# Design review: a minibinder for a probable glutathione S-transferase

The target was a probable glutathione S-transferase from bacteria, and the site posed a mixed chemical problem. Positively charged lysines and arginines sat beside greasy and aromatic side chains, with a loop running along one edge. A binder therefore had to bury hydrophobic surface without mishandling charge. The binder here was a minibinder of 82 residues, and its first long helix and the start of its second covered most of the site.

All structures and outcomes below were computed, not measured, and real binding could turn out differently.

Target sequence: MITLYTWGTPNGRKISIALEELGLDYTVRPIDITRGEQHEAGFVALSPNNKIPVLVDDEGPGGAPITLIESGAILIYLAEKHGQLLSAEPRERLETLQWLMLQMGSIGPMLGQAHHFLRFAPDVIPYAIDRYSKEAVRLYGVLNTRLAGRDWLAGAAYSIADIATWPWIDRHKWQGIDLARYPEVKRWYETIAARPAVQRGMEVPR

Starting design: GDDYYDDEEDFEFRAYRIFLRFVFKYFDDGEDEDEEDLDKAFEMVDEFVEALMEGDEDKMKEIFKEYGLSEDAFEKVMKYFR

In silico complex, binder last:
């Protein structure tokens, strides 16, 4: 039994997409972060950082239950356990992990800041808007260059690097980004958007 | 990346995003995937930045009025460019 604690955010959507791509059965436990449910003691006991997603697998390593936090770690776990979405070939595996770490350390945090200061900040803060919008543009440029001549961010096949990145690119409008300026990202984005598993995963928890 | 833009391109980049922040405040209904509100926001910002680059303050005021934004909001946003 796999239980996914999630909400309709890019980080949560990484895991529901991966579960759908792997054809796995799972139970969804919505954690409504708009109502502060991530701060409830029952959830904090599972996630010390009070963040979604959290995955509980009753059949973890050695057949024992495991609780996992951090979307990147969860993606690696699922891919290795099921033998898909992360190449076992050492060089391709490292390539995939690099682009996964770029998503975890740069794309998610920096695009999240751009989204925050463009959408949610209580005032207009020109320095922050400029700083994070320029970083967003730079990161979309990095992705666009990477995808020139490549179907996927890493290796020869669709992987957890793509799955981790795609939900964040889906929010491009809130980040002040016009995808038409990044044609290789746009092509990659549309290819992945057409996958039935992605469409199903993007409906979770809703 | 942020070493150099030509002066007009750099000004337009900042103006676009400052105005986008103001517009999001008025069109954001709290839903992440409301394409109609986002499309309206981008349409208004496109029109407003075009008028700003032309120096047409009367048109900028008309745009604010057409989209239901107050004269007080207009004066607040214009402080970033005066």
């Amino acid at each position: 039994m796999i239980t996914l604690y999630t909400w309709g955010t890019p980080n949560g959507r990484k895991i529901s997409i991966a579960l759908e791509e792997l054809g796995l059965d799972y139970t969804v436990r919505p954690i409504d972060i708009t109502r502060g449910e991530q701060h409830e003691a029952g959830f904090v006991a599972l996630s010390p950082n009070n963040k979604i997603p959290v995955l509980v697998d009753d059949e973890g390593p050695g057949g024992a239950p495991i609780t996992l936090i951090e979307s990147g770690a969860i993606l690696i776990y699922l891919a290795e356990k099921h033998g898909q979405l992360l190449s076992a070939e050492p060089r391709e595996r490292l390539e995939t992990l690099q682009w996964l770490m770029l998503q975890m350390g740069s794309i998610g945090p920096m695009l999240g800041q751009a989204h925050h200061f463009l959408r949610f900040a209580p005032d207009v803060i020109p320095y922050a808007i400029d700083r994070y919008s320029k970083e967003a543009v730079r990161l979309y440029g990095v992705l666009n260059t990477r995808l020139a001549g490549r179907d996927w961010l890493a290796g020869a096949a669709y992987s957890i690097a793509d799955i981790a990145t795609w939900p964040w690119i889906d929010r491009h409008k809130w980040q002040g980004i016009d995808l038409a300026r990044y044609p290789e990202v746009k092509r990659w984005y549309e290819t992945i958007a057409a996958r039935p598993a992605v469409q199903r995963g993007m409906e979770v928890p809703r | 990346g942020d070493d150099y833009y030509d002066d007009e391109e750099d000004f337009e980049f900042r103006a676009y995003r400052i105005f986008l922040r103001f517009v999001f405040k008025y069109f954001d209904d709290g839903e992440d995937e409301d394409e109609e509100d986002l499309d309206k926001a981008f349409e208004m910002v496109d029109e407003f930045v075009e008028a700003l680059m032309e120096g047409d303050e009367d048109k900028m005021k008309e745009i604010f009025k057409e989209y239901g934004l107050s004269e007080d909001a207009f004066e607040k946003v214009m402080k970033y460019f005066r």

In the starting model, binder helix 1 placed Phe13 on target Ser133, Lys134 and Val137, and Phe24 on target Leu118, Arg119 and Trp174. Binder Arg17 and Arg21 reached target backbone. On helix 2, binder Glu35 and Asp39 formed salt bridges with target Lys173, beside Leu38. This design was the first incumbent.

## 1. Mutant L38R

The mutation L38R, on binder helix 2, was predicted to destabilize the complex. Leu38 had rested against target Lys173 and Trp174; with arginine there, the model no longer placed the binder reliably. A likely reason is that a positive charge suits the neighborhood of Lys173 poorly. The incumbent stayed.

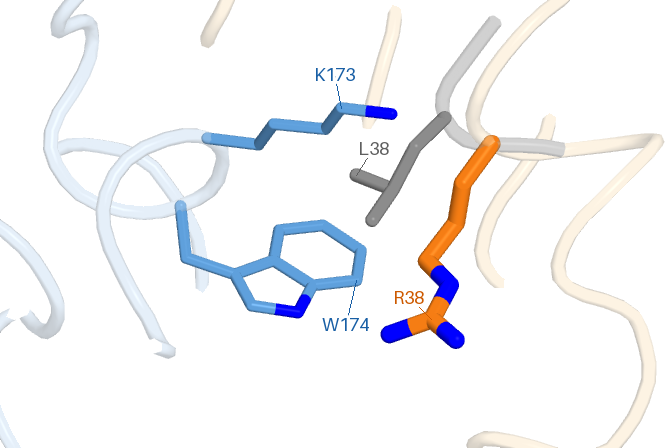
Binder mutation L38R (old side chain gray, new one orange) near target Lys173 and Trp174 (blue). Throughout, dashed lines are the polar contacts of just the one model drawn; some don't hold up in repeat predictions, and the text doesn't count them.

## 2. Mutant F24P + L38V

This mutant paired F24P in helix 1 with L38V in helix 2, and was expected to hurt binding badly. Phe24 had covered target Leu118, Arg119 and Trp174, while Leu38 had covered Lys173 and Trp174. No dependable pose remained. Proline fits poorly inside a helix, which may explain much of the damage, but the two mutations were not separated. The incumbent stayed.

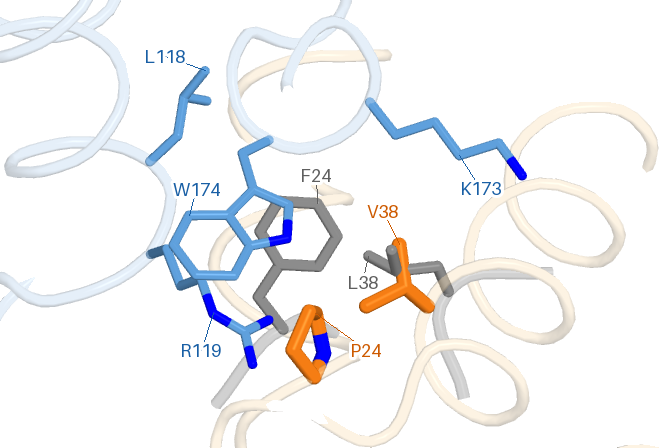
Binder mutations F24P and L38V near target Leu118, Arg119, Lys173 and Trp174.

## 3. Mutant F13N

F13N, in helix 1, was predicted to destabilize the complex. Phe13 had lain against target Ser133, Lys134 and Val137, and the asparagine version lost a trustworthy placement. Asparagine is smaller and polar, so it probably could not replace the buried aromatic surface. The incumbent stayed.

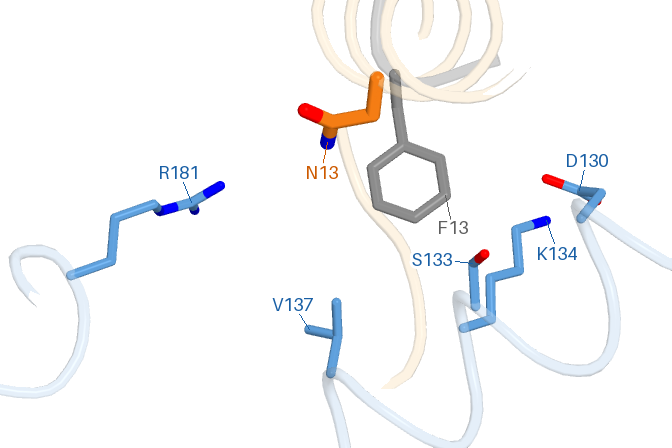
Binder mutation F13N near target Asp130, Ser133, Lys134, Val137 and Arg181.

## 4. Mutant F24L + E35Q

With F24L in helix 1 and E35Q in helix 2, the complex was expected to be less stable than the incumbent. Phe24 had contacted target Leu118, Arg119 and Trp174; Glu35 had formed a salt bridge with target Lys173. The model could not settle on a pose for the mutant. Leucine lacks the aromatic ring and glutamine lacks the negative charge, so either loss could have contributed. The incumbent stayed.

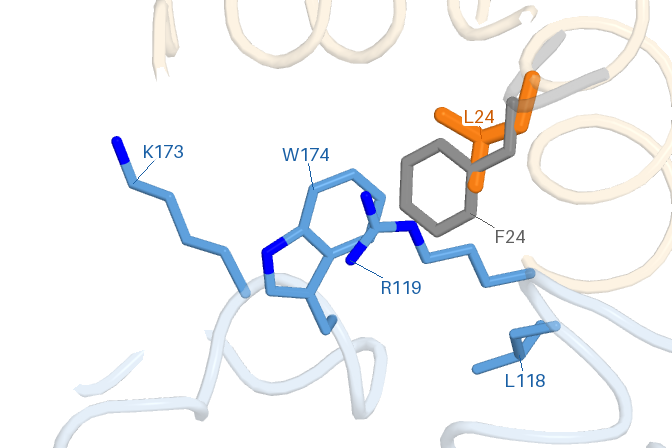
Binder mutation F24L near target Leu118, Arg119, Lys173 and Trp174.

## 5. Mutant D39W

The mutation D39W, on helix 2, was expected to hurt. Asp39 had formed a salt bridge with target Lys173, and the tryptophan version had no reliably modelled interface. Tryptophan is bulky and uncharged, so it could not keep that charge pairing, a plausible cause of the loss. The incumbent stayed.

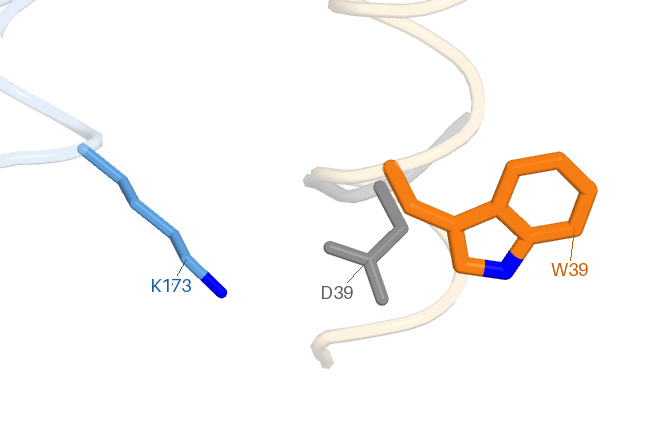
Binder mutation D39W near target Lys173.

## 6. Mutant F13L + F42M

F13L in helix 1 and F42M in helix 2 together were predicted to destabilize the complex strongly. Phe13 had contacted target Ser133, Lys134 and Val137, and Phe42 had lain on target Lys173. Confidence in the binding pose was lost. Both mutations swapped an aromatic ring for a flexible aliphatic chain, which may have mattered, but the pair does not show which did more harm. The incumbent stayed.

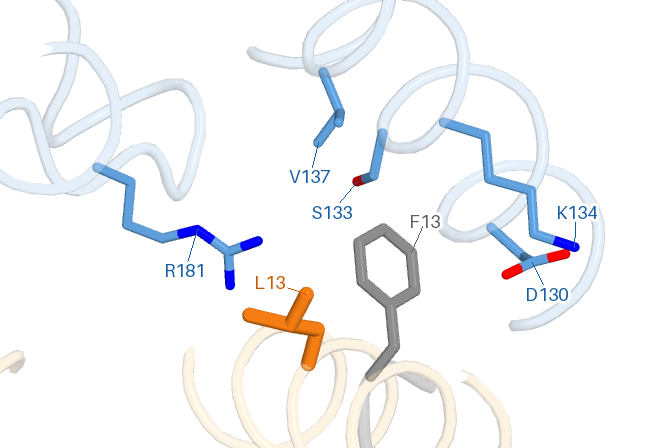
Binder mutation F13L near target Asp130, Ser133, Lys134, Val137 and Arg181.

## 7. Mutant R14Y + L20F

This mutant carried R14Y and L20F, both in helix 1, and was expected to be far worse than the incumbent. Arg14 had sat against target Asp130, whereas Leu20 had made only slight contact with target Leu118 and Gly176. The modelled pose became unreliable. Tyrosine gave up a positive charge facing an aspartate, and phenylalanine added bulk; the blame cannot be divided between them. The incumbent stayed.

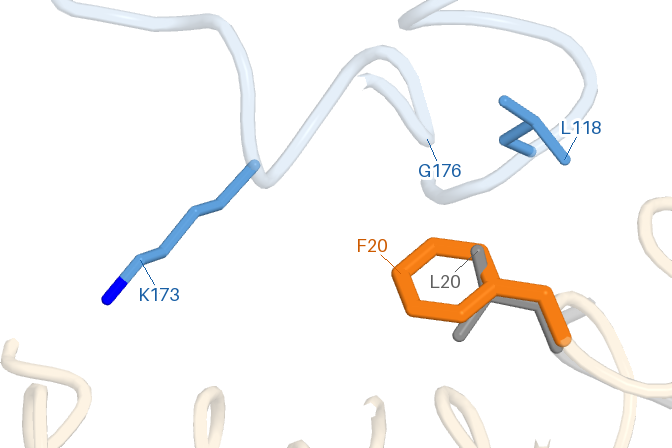
Binder mutation L20F near target Leu118, Lys173 and Gly176.

## 8. Mutant R21A

R21A, midway along helix 1, was predicted to stabilize the complex by a large margin. Arg21 had spread over target Leu118, Arg119, Val124 and Ile129 and hydrogen-bonded to the backbone of Arg119 and Ala121. Ala21 kept only the Leu118 contact, and binder Tyr5 lost its contact with target Lys134. In return, binder Lys25 gained hydrogen bonds to the backbone of target Leu118 and Ala121. Removing a bulky positive side chain probably made room for Lys25. R21A was carried forward into a new incumbent.

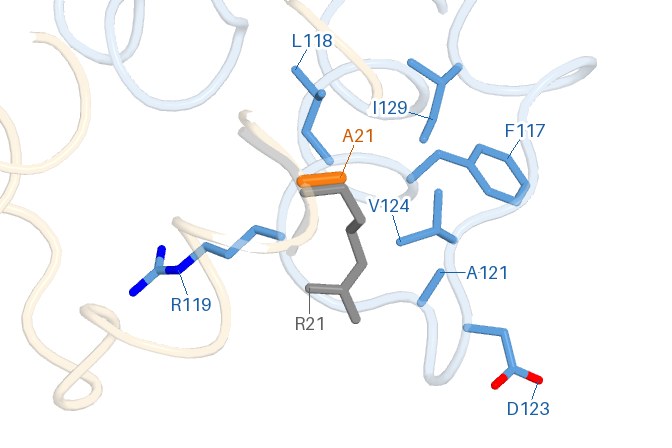
Binder mutation R21A near target Phe117, Leu118, Arg119, Ala121, Asp123, Val124 and Ile129.

## 9. Mutant K25M

The mutation K25M, one helical turn beyond Ala21, was predicted to destabilize the complex. Lys25 had hydrogen-bonded to the backbone of target Leu118 and Ala121; Met25 merely brushed target Pro122 and Val124. Methionine has comparable length but cannot make those side-chain hydrogen bonds, which likely accounts for the loss. The incumbent kept Lys25.

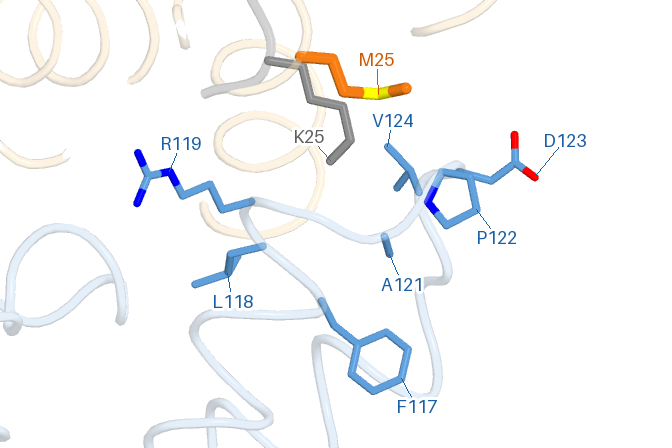
Binder mutation K25M near target Phe117, Leu118, Arg119, Ala121, Pro122, Asp123 and Val124.

## 10. Mutant D2H + R17F

Combining D2H in the N-terminal loop with R17F in helix 1 was expected to help. Residue 2 had no steady target contact before or after. Arg17 had touched target Leu118, Ile129 and Ser133 and hydrogen-bonded to the backbone of Gly176; Phe17 lay on Leu118, Ser133 and Gly176. Hydrophobic contact may have repaid the lost hydrogen bond, making R17F the likelier contributor, though it was not tested alone. Both mutations were carried forward.

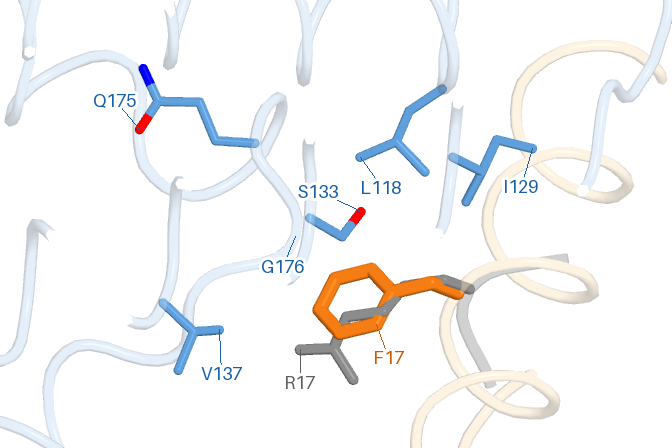
Binder mutation R17F near target Leu118, Ile129, Ser133, Val137, Gln175 and Gly176.

## 11. Mutant E33L + E35D

E33L, in the loop before helix 2, and E35D, near that helix's start, were together predicted to stabilize the complex. Glu33 had made no steady contact, while Leu33 settled against target Trp174. Asp35 kept the salt bridge with target Lys173 but not the packing that Glu35 had added. New hydrophobic contact with the tryptophan is a reasonable explanation, although the mutations were not separated. Both entered the new incumbent.

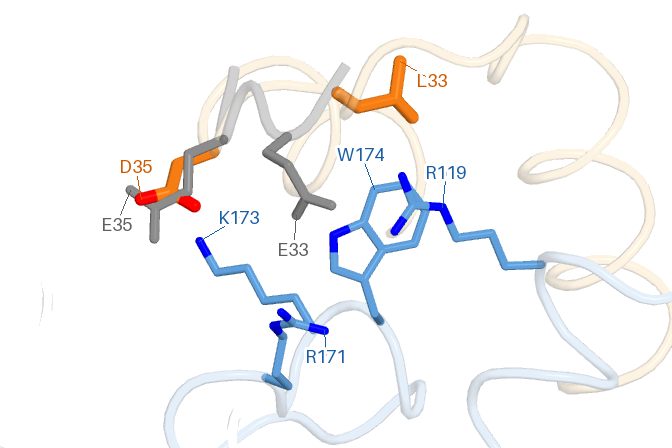
Binder mutations E35D and E33L near target Arg119, Arg171, Lys173 and Trp174.

## 12. Mutant Y5F + F22N

Y5F in the N-terminal loop plus F22N in helix 1 was expected to hurt. Residue 5 made no steady contact either way, and residue 22 only grazed target Val124 before and after. Ala21 gained contact with Val124, but Lys25 lost its hydrogen bond to the backbone of target Phe117. That loss may have contributed, though the contacts do not fully explain the result. The incumbent stayed.

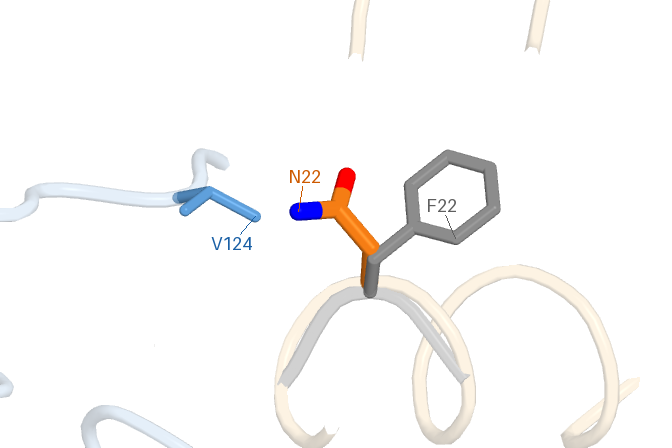
Binder mutation F22N near target Val124.

## 13. Mutant Y5F

Tested alone, Y5F was predicted to leave stability about the same. Neither Tyr5 nor Phe5 had a steady target contact, which fits the neutral result. By comparison, F22N was the likelier source of the previous mutant's loss. The incumbent was unchanged.

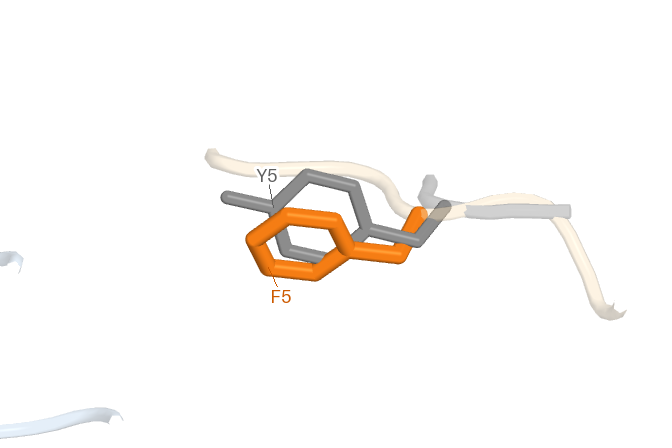
Binder mutation Y5F, with no target residue close enough to be drawn.

## 14. Mutant F42I

F42I, on helix 2, was expected to make little difference. Phe42 had touched target Lys173 and Gly176; Ile42 retained Lys173 but lost Gly176. The remaining hydrophobic side chain was probably sufficient here. The incumbent kept Phe42.

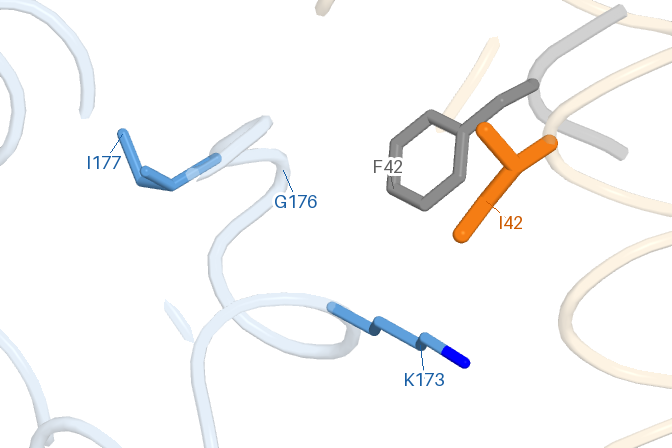
Binder mutation F42I near target Lys173, Gly176 and Ile177.

## 15. Mutant D10N + E43K

With D10N at the start of helix 1 and E43K on helix 2, predicted stability was about level with the incumbent. Asp10 had formed a salt bridge with target Lys134 but also lay near the like-charged Asp130. Asn10 only skimmed Lys134, and residue 43 had no steady contact in either form. Losing an attraction and a repulsion together may have roughly balanced out. Neither mutation was adopted.

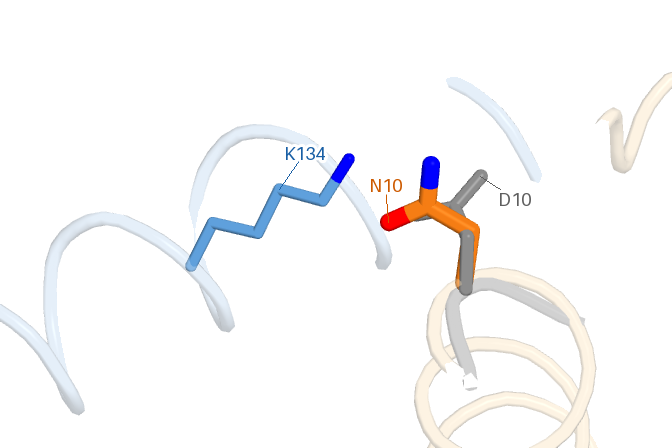
Binder mutation D10N near target Lys134.

## 16. Mutant D10N + F22N

D10N and F22N, both in helix 1, were together predicted to destabilize the complex. Asn10 again lost the salt bridge with target Lys134, and residue 22 still only grazed Val124. Elsewhere, Ala21 lost contact with target Ile129, and Lys25 lost hydrogen bonds to the backbone of Phe117 and Leu118. Since D10N had been neutral alongside E43K, suspicion falls on F22N, without proof. The incumbent stayed.

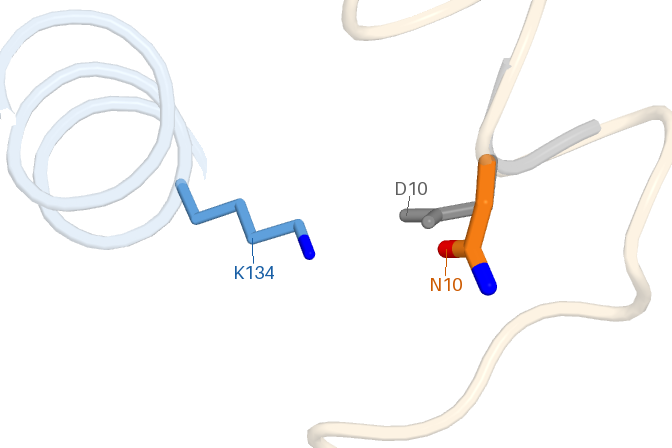
Binder mutation D10N near target Lys134.

## 17. Mutant G1S + F42I

G1S at the N-terminus with F42I on helix 2 was expected neither to help nor to hurt appreciably. Residue 1 had no steady contact in either form, and Ile42 again kept Lys173 while losing Gly176. This matched the earlier F42I result. The incumbent stayed.

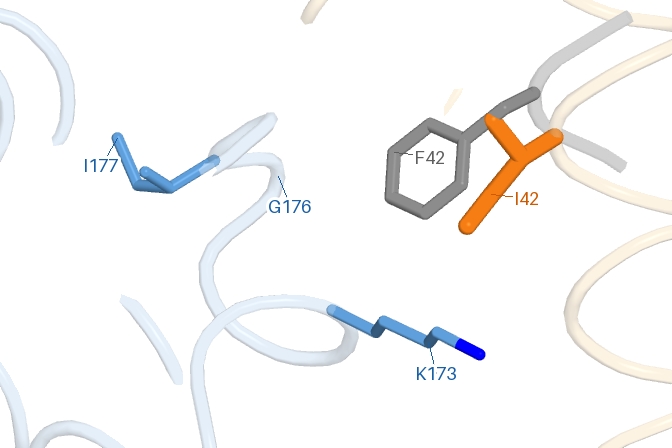
Binder mutation F42I near target Lys173, Gly176 and Ile177.

## The final design

The overall best was the incumbent from mutant 11, carrying R21A, D2H, R17F, E33L and E35D. It was predicted to be far better than the starting design, with a confidently modelled interface.

Final design: GHDYYDDEEDFEFRAYFIFLAFVFKYFDDGEDLDDEDLDKAFEMVDEFVEALMEGDEDKMKEIFKEYGLSEDAFEKVMKYFR

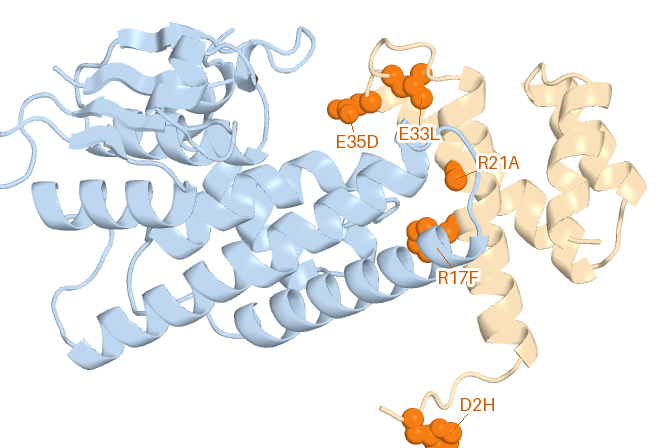
The whole final complex, with the target pale blue, the binder pale orange and the side chains that differ from the start shown as orange spheres.

## What this target wants from a binder

The predictions favored a hydrophobic face on helix 1. Phe13 suited the patch around target Ser133, Lys134 and Val137: asparagine was predicted to hurt, and leucine did no better in a paired mutant. Phe24 covered Leu118, Arg119 and Trp174, and both mutants that replaced it lost ground, though each carried a second mutation. Phe17 looked favorable beside Leu118 and Gly176, with the same caution.

Small Ala21 and long, hydrogen-bonding Lys25 formed the clearest lesson. The predictions favored leaving space at position 21 and keeping a lysine at 25 to reach the target's backbone.

Around target Lys173, they favored acidic side chains at binder positions 35 and 39, with a hydrophobic residue at 38. Leu33 appeared useful against Trp174, but was tested only alongside E35D. Position 42 tolerated phenylalanine or isoleucine.

The main things to avoid were a positive charge at 38, tryptophan at 39 and, probably, asparagine at 22. Mutations at positions 1 and 5, which lacked steady contacts, offered little predicted gain.